# Editing a nanobody against a LysR family regulator

The target was a regulatory helix-turn-helix protein of the LysR family, from Actinomycetes.

Target sequence: MLDVTRLRVLDAVARLGSVTAAAKELHYTQPTASHHLARLEAETGARLLQRAGRRVRLTPAGQLLAGRAAEIIGRIDAAGNELAAHVGLTTGLVRLVLQRQLVCVW

Starting nanobody, numbered sequentially along the chain: QVQLVESGGGLVQAGGSLRLSCAASGRTYSIYRTAWFRQAPGKEREFVAAVNKIGGTDYADSVKGRFTISRDNAKNTVFLQMNSLKPEDTAVYYCAATDSLGDAGDPDDYDYWGQGTQVTVSS

In silico complex, binder last:
């Protein structure tokens, strides 16, 4: 099963180019970010990162999953934005109702 | 192997625009990140912008808001749209590519380089 916390780490690594930079963005230590990536590999049964000499690259599976992680996170953010907009409209309606109710009590 | 060919350079007045193209050929499926670097006479090569295969972008502070990097997967081509050009943007612009993660701004992290295209911005 895919874990959103681990997907956030993979997405950040793919965007920022290093586990250290990803950890910094996500407010993790580097060992914590590395742990999430190792767990993601173990849980999916897929190698997502590999060494290429002194550099690191995303495997084909890593690129696939990082692309999907970016989409999933984007949809989560969109849902949050939609909810915030809905709450803003609903809060405005509640204010109008309360304002009328206060007038009626007086 | 991968071959990169830049085009679209030229002479333009300050405030003008140019669009550079970097066409890749060969084993292009292995390219993860493509970047533009530039080098003015007597100066070191400097990072301009990068785009990766999953849509991530990075820009040097000196070009943010003026330059846009984009990628056309169907044509194996990366573009650099340069707007609001200044004389300070005058340089040879190089396209570079890598299959790896790493620092977008470090020339040593790129394995393939084009021959360069001249951009000259007159005042």
């Amino acid at each position: 099963m895919l874990d959103v916390t681990r997907l956030r780490v993979l997405d950040a690594v793919a965007r920022l180019g290093s586990v250290t930079a990803a950890a910094k963005e996500l407010h993790y230590t580097q060992p914590t970010a590395s742990h999430h990536l190792a767990r993601l590999e173990a849980e999916t049964g897929a190698r997502l990162l590999q060494r290429a000499g002194r550099r690191v690259r995303l495997t084909p599976a890593g690129q696939l999953l990082a692309g999907r992680a970016a989409e999933i996170i984007g949809r989560i953010d969109a849902a949050g934005n939609e909810l915030a907009a809905h709450v803003g409209l609903t809060t405005g309606l509640v204010r109008l109702v309360l304002q009328r109710q206060l007038v009626c009590v007086w | 192997q991968v071959q990169l060919v830049e085009s679209g350079g030229g002479l333009v007045q300050a405030g003008g625009s140019l669009r550079l193209s970097c066409a890749a050929s060969g084993r292009t499926y292995s390219i993860y990140r493509t970047a533009w670097f530039r080098q003015a006479p007597g100066k070191e090569r400097e990072f301009v912008a990068a785009v990766n295969k999953i849509g991530g972008t990075d820009y040097a502070d000196s070009v943010k808001g003026r330059f846009t990097i984009s990628r056309d997967n169907a044509k194996n081509t990366v573009f650099l749209q340069m707007n609001s050009l200044k004389p300070e943007d005058t340089a040879v612009y190089y396209c570079a590519a890598t299959d790896s993660l790493g620092d977008a701004g470090d020339p040593d992290d790129y394995d393939y380089w084009g021959q360069g295209t001249q951009v000259t911005v007159s005042s």

All structures and outcomes described here were computed, and none was measured in an experiment.

## N52L and K53G

The first mutant changed neighbouring residues in the binder's CDR2. N52 had hydrogen-bonded to the backbone of target A14, while K53 had only grazed target Q63.

Predicted binding was greatly reduced, so the starting design remained the incumbent. The mutant could not be placed reliably on the target. A leucine side chain cannot make asparagine's hydrogen bond, and glycine may have loosened the loop, but either edit could have been responsible.

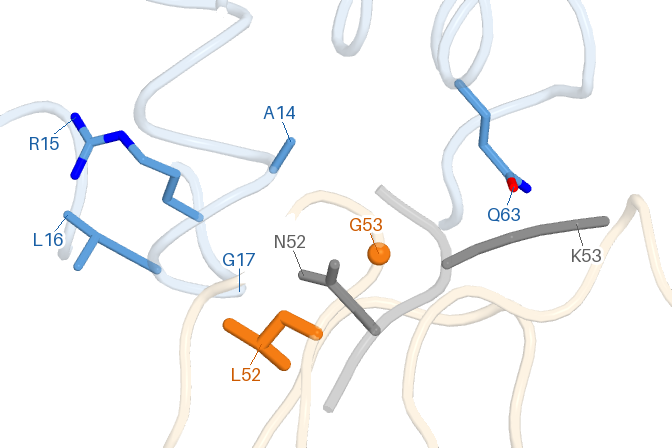
N52L and K53G near target A14, R15 and Q63, with old side chains in gray, new ones in orange and target residues in blue. These views use one predicted model apiece and draw its polar contacts as dashes; a bond that most other predictions lack is treated as absent in the text.

## Y32L and L101Y

Binder Y32, in CDR1, had hydrogen-bonded to the backbone of target A14 and rested against target L58 and Q63. Binder L101, in CDR3, had nestled among target G17, V56 and L58, with a main-chain hydrogen bond to V56. This mutant exchanged their residue types.

Predicted affinity was far lower, and no trustworthy complex emerged. Removing a ring at one site and adding one at the other may have spoiled the fit at either.

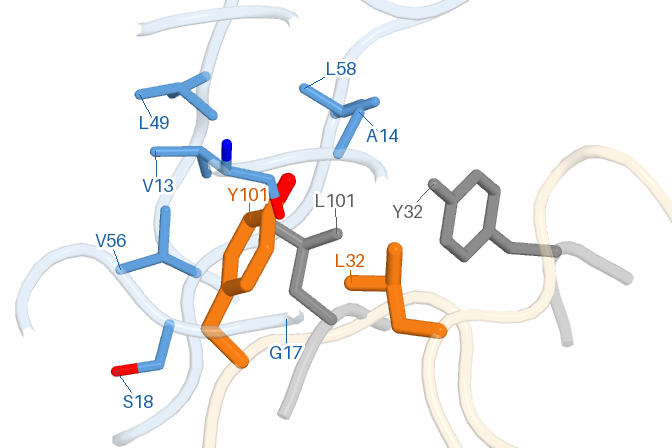
Y32L and L101Y beside target A14, G17, V56 and L58.

## D111E

In CDR3, binder D111 had formed a salt bridge with target R55. The edit to glutamate kept the charge and added one methylene group.

The result was a large drop in predicted binding, with no dependable pose to inspect. Since the charge was preserved, the salt bridge probably relied on the particular reach and orientation of aspartate.

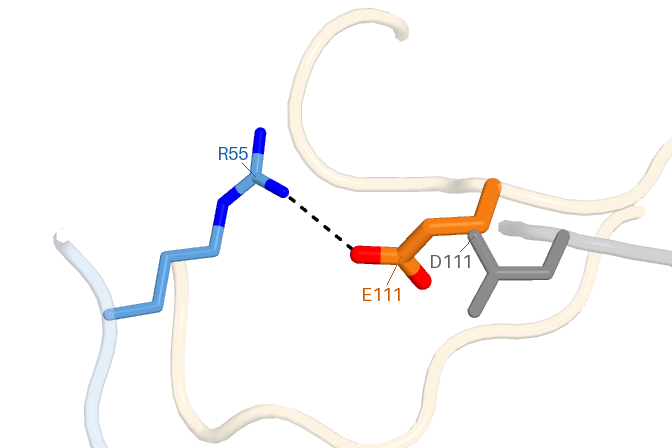
D111E next to target R55.

## L101Y and Y110Q

This mutant paired L101Y with another CDR3 edit, Y110Q. Binder L101 had lain against target G17, V56 and L58, whereas Y110 had made only glancing contact with target R55.

Predicted affinity fell far below the incumbent's, and the binding mode was uncertain. Both mutants containing L101Y had now fared badly, suggesting that tyrosine was too bulky there, although neither tested it alone.

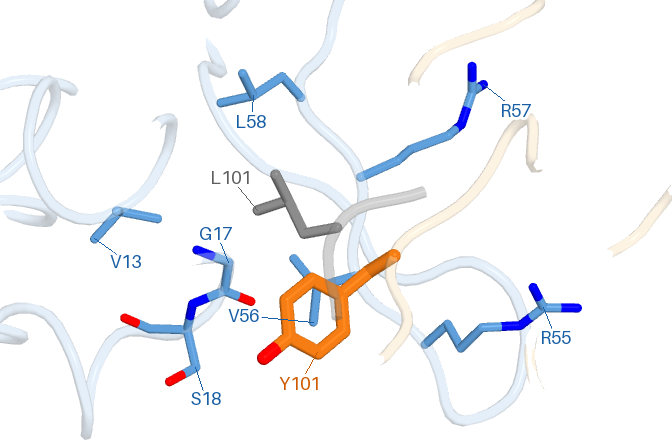
L101Y laid onto the earlier design's pose, near target G17, V56 and L58.

## S100G and L101I

Binder S100 had leaned on target R55, next to the contacts of binder L101 with target G17, V56 and L58. They became glycine and isoleucine, respectively.

These edits sharply reduced predicted binding and left no convincing pose. Glycine adds flexibility, and isoleucine branches closer to the backbone than leucine does. Either might have disturbed the main-chain pairing with target V56.

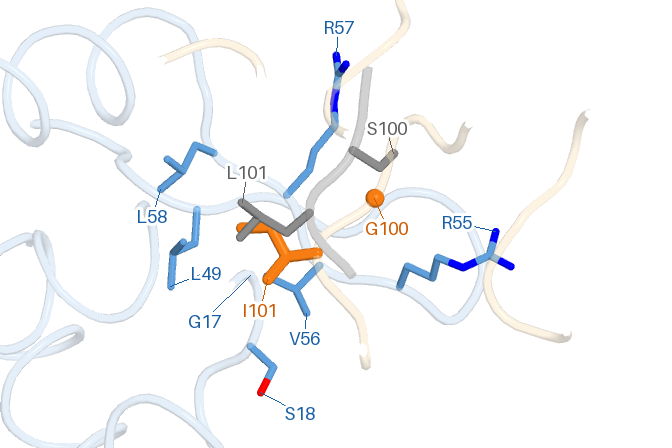
S100G and L101I with target G17, R55, V56 and L58.

## D99K

Binder D99, in CDR3, had just brushed target R57. Lysine reversed its charge.

Predicted affinity was much lower, and the mutant's position on the target was unresolved. So light a contact explained little by itself. A positive charge may have been repelled by the target's R54, R55 and R57, or the aspartate may have helped shape the loop.

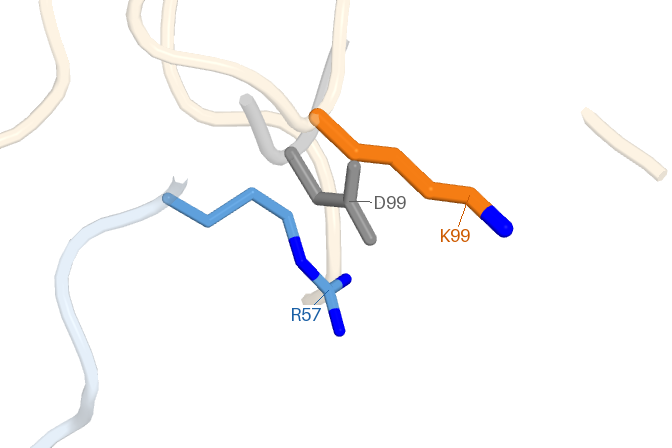
D99K beside target R57.

## I54M

In CDR2, binder I54 had packed against A14 and A66, both in target helices. Methionine offered a longer, unbranched side chain that was still hydrophobic.

Predicted binding improved, and this mutant became the incumbent. M54 touched target A14, R15 and Q63, perhaps because its flexibility let it follow the helical surface. Nearby, binder Y32 gained contact with target G17, the hydrogen bond from binder N52 moved to the backbone of target R15, and binder L101 lost contact with target L58.

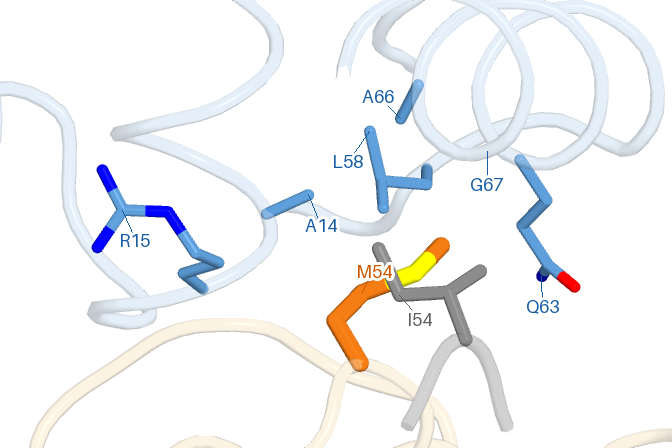
I54M among target A14, R15, Q63 and A66.

## Y32F

In the new incumbent, binder Y32 hydrogen-bonded to the backbone of target A14 and lay against target G17. Phenylalanine removed only its hydroxyl.

Predicted binding was essentially unchanged, and the edit was not kept. F32 still met target G17, while binder N52 gained a hydrogen bond to the backbone of target A14 and binder L101 reached target V13. The hydroxyl appeared dispensable, possibly because these neighbours compensated.

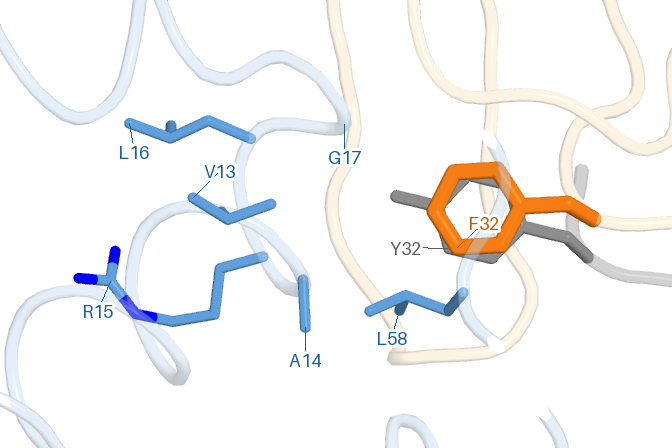
Y32F near target V13, A14 and G17.

## Y32I

The next mutant replaced the same binder tyrosine, with its contacts to target A14 and G17, by isoleucine.

Predicted affinity dropped steeply, and no reliable arrangement of the chains was found. The contrast with phenylalanine suggested that hydrophobicity was insufficient. A flat ring can lie closely over the exposed backbone of a glycine, which a branched side chain probably could not match.

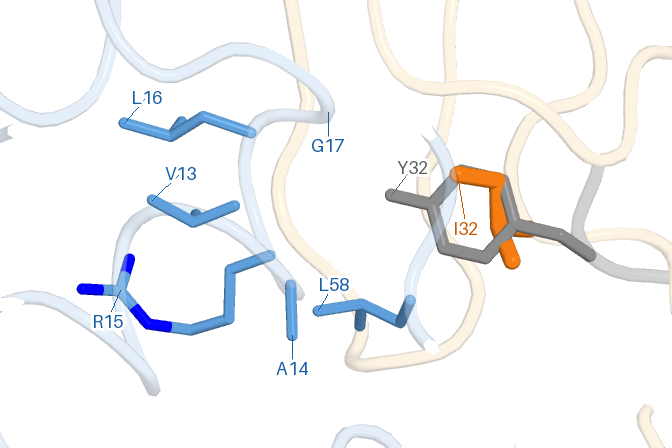
Y32I near target A14, G17 and L58.

## L101N

Binder L101 had packed against target G17 and V56 while pairing with the V56 backbone. Asparagine put a polar side chain of similar size in its place.

This single edit greatly reduced predicted binding, leaving the pose in doubt. Burying an amide without hydrogen-bond partners is costly. Together with the earlier tyrosine and isoleucine mutants, the result suggested a site suited to leucine's nonpolar character and perhaps its exact shape.

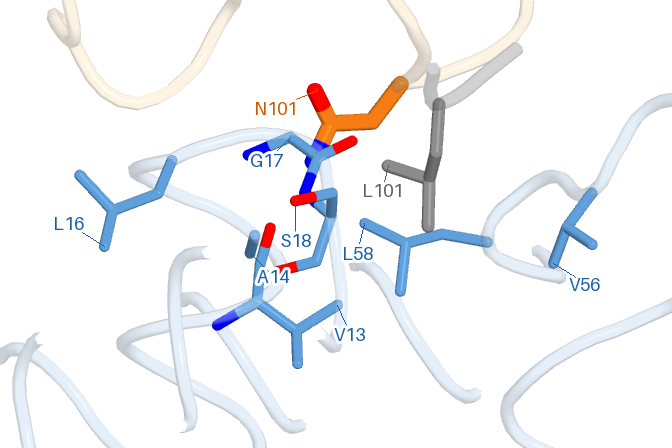
L101N laid onto the earlier design's pose, with target G17, V56 and L58.

## D99S and D109E

In the incumbent, binder D99 formed a salt bridge with target R57, and binder D109 formed another with target R54. The edits neutralized the former and lengthened the latter.

The mutant's predicted affinity was far lower. S99 scarcely reached target R57, and E109 made a backbone hydrogen bond with target R55 in place of the salt bridge. Losing the charge pairs was a likely cause, though the share of each edit was unknown.

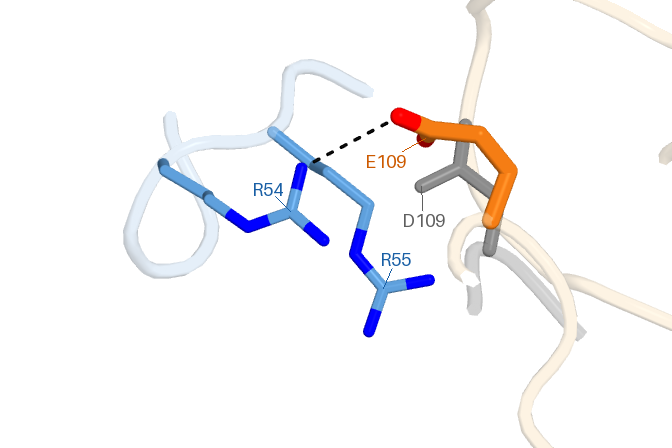
D109E with target R54 and R55.

## N52T and S100Y

Binder N52 had hydrogen-bonded to the backbone of target R15, and binder S100 had touched target R55. They became threonine and tyrosine.

Predicted affinity was higher, and both edits joined I54M in the incumbent. T52 kept the hydrogen bond and also packed against R15, while Y100 spread across target A52, R55, V56 and R57. Hydrogen bonds appeared from binder Y32 to the target V13 backbone and from binder T98 to target R55, and binder D108 lost its backbone bond with R55. Added packing at either edited site could have supplied the gain.

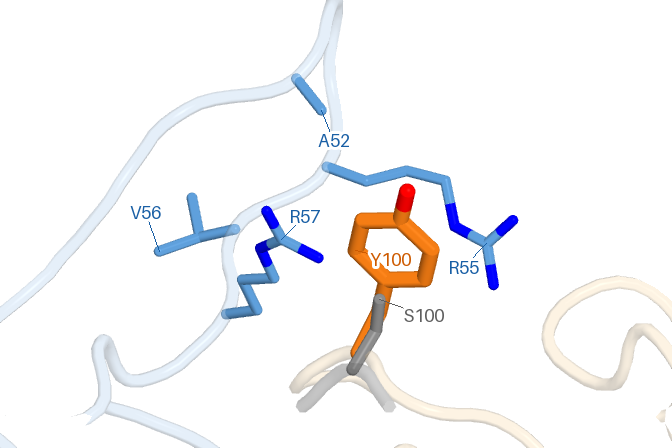
S100Y against target A52, R55, V56 and R57.

## Y32F alongside T52 and Y100

Binder Y32 now hydrogen-bonded to the target backbone at V13, A14 and G17, and packed against A14 and G17. Its hydroxyl was removed again in this setting.

Predicted binding stayed about level, so the incumbent kept tyrosine. F32 preserved the packing, binder T52 gained a hydrogen bond to the target A14 backbone, and binder M54 lost contact with target R15. The ring again seemed to matter more than the hydroxyl's bonds.

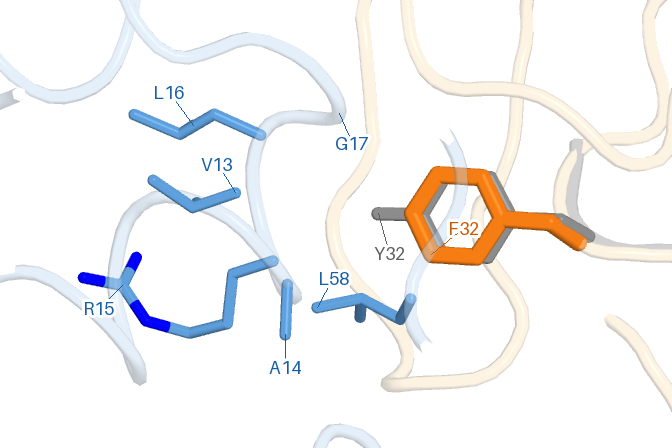
Y32F beside target V13, A14, R15 and G17.

## M54F

Binder M54 had rested on target A14, R15 and Q63. Phenylalanine replaced its flexible chain with a rigid ring.

The edit improved predicted binding and was carried forward. F54 retained those contacts and added target L58 and A66, although binder Y32 lost its hydrogen bond to target V13. The broader side chain probably covered this largely nonpolar patch more fully than isoleucine or methionine had.

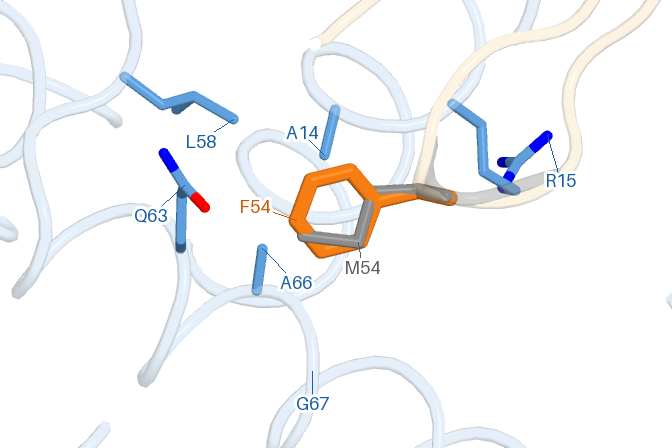
M54F among target A14, R15, L58, Q63 and A66.

## T98G and Y100S

Binder T98, which only skimmed target R55, became glycine. Binder Y100, which covered target A52, R55, V56 and R57, reverted to serine.

There was little change in predicted affinity, and the incumbent stood. G98 made no consistent contact, and S100 touched only target R55. Binder Y32 and R33 gained hydrogen bonds to the target backbone at V13 and G17, respectively. Binder L101 reached target V13, while binder F54 lost target L58. Either these shifts offset the missing ring, or Y100 contributed less than its broad contact suggested.

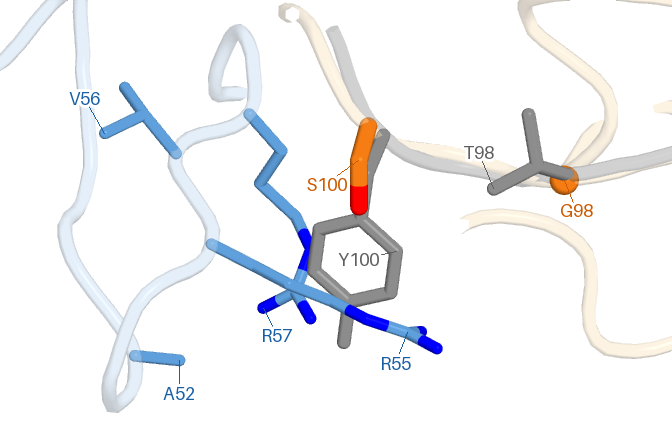
T98G and Y100S with target A52, R55, V56 and R57.

## Y32R

Binder Y32 had packed against target A14 and G17 and hydrogen-bonded to their backbones. Arginine introduced a long, positively charged side chain.

Predicted binding was strongly reduced. R32 instead hydrogen-bonded to the target L58 backbone and to target Q63, against which it also packed. Binder R33 gained a bond to the target G17 backbone and binder D99 a salt bridge with target R57, while binder F54 lost target L58. The new polar contacts apparently could not replace a ring over G17.

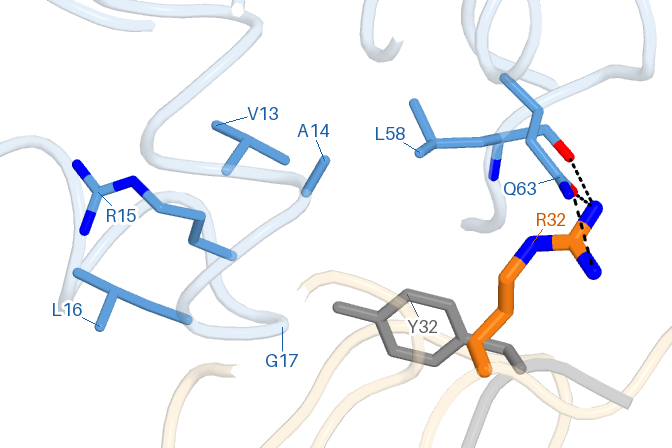
Y32R near target A14, G17, L58 and Q63.

## The final design

The best design carried N52T, I54F (by way of methionine) and S100Y. Its predicted affinity was far higher than that of the starting nanobody, and its interface was modelled with confidence.

Final sequence: QVQLVESGGGLVQAGGSLRLSCAASGRTYSIYRTAWFRQAPGKEREFVAAVTKFGGTDYADSVKGRFTISRDNAKNTVFLQMNSLKPEDTAVYYCAATDYLGDAGDPDDYDYWGQGTQVTVSS

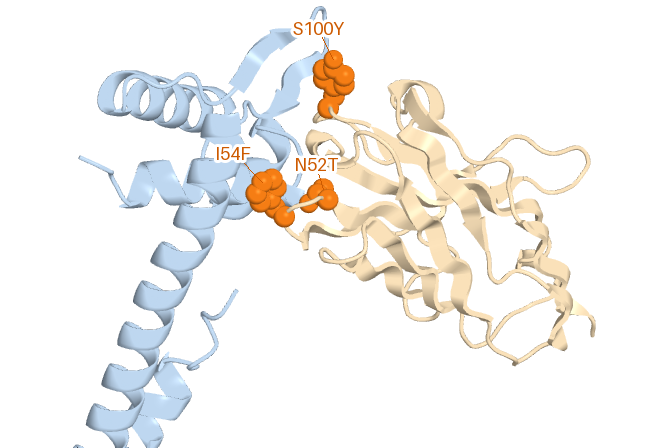
The whole final complex, with the target in pale blue, the binder in pale orange and side chains that differ from the start as orange spheres.

## What this target wants from a binder

Against the target's helices and adjoining loop, the predictions favored aromatic rings: phenylalanine at binder position 54, and tyrosine or phenylalanine at 32, over target G17. Binder position 52 suited a small polar residue able to bond to the target backbone, and the adjacent K53 ended up hydrogen-bonded to target Q63.

Along the target's arginine-rich strand, they favored keeping binder L101, with its main chain paired to target V56 and that of binder G102 to target G17. They also favored aspartate at binder position 111, facing target R55, as well as at 99 and possibly 109. Tyrosine fitted at binder position 100 but was not shown to be necessary.

The edits to avoid, by these predictions, were those that removed the ring at binder position 32, made 101 polar, put a positive charge at 99 or lengthened the acid at 111.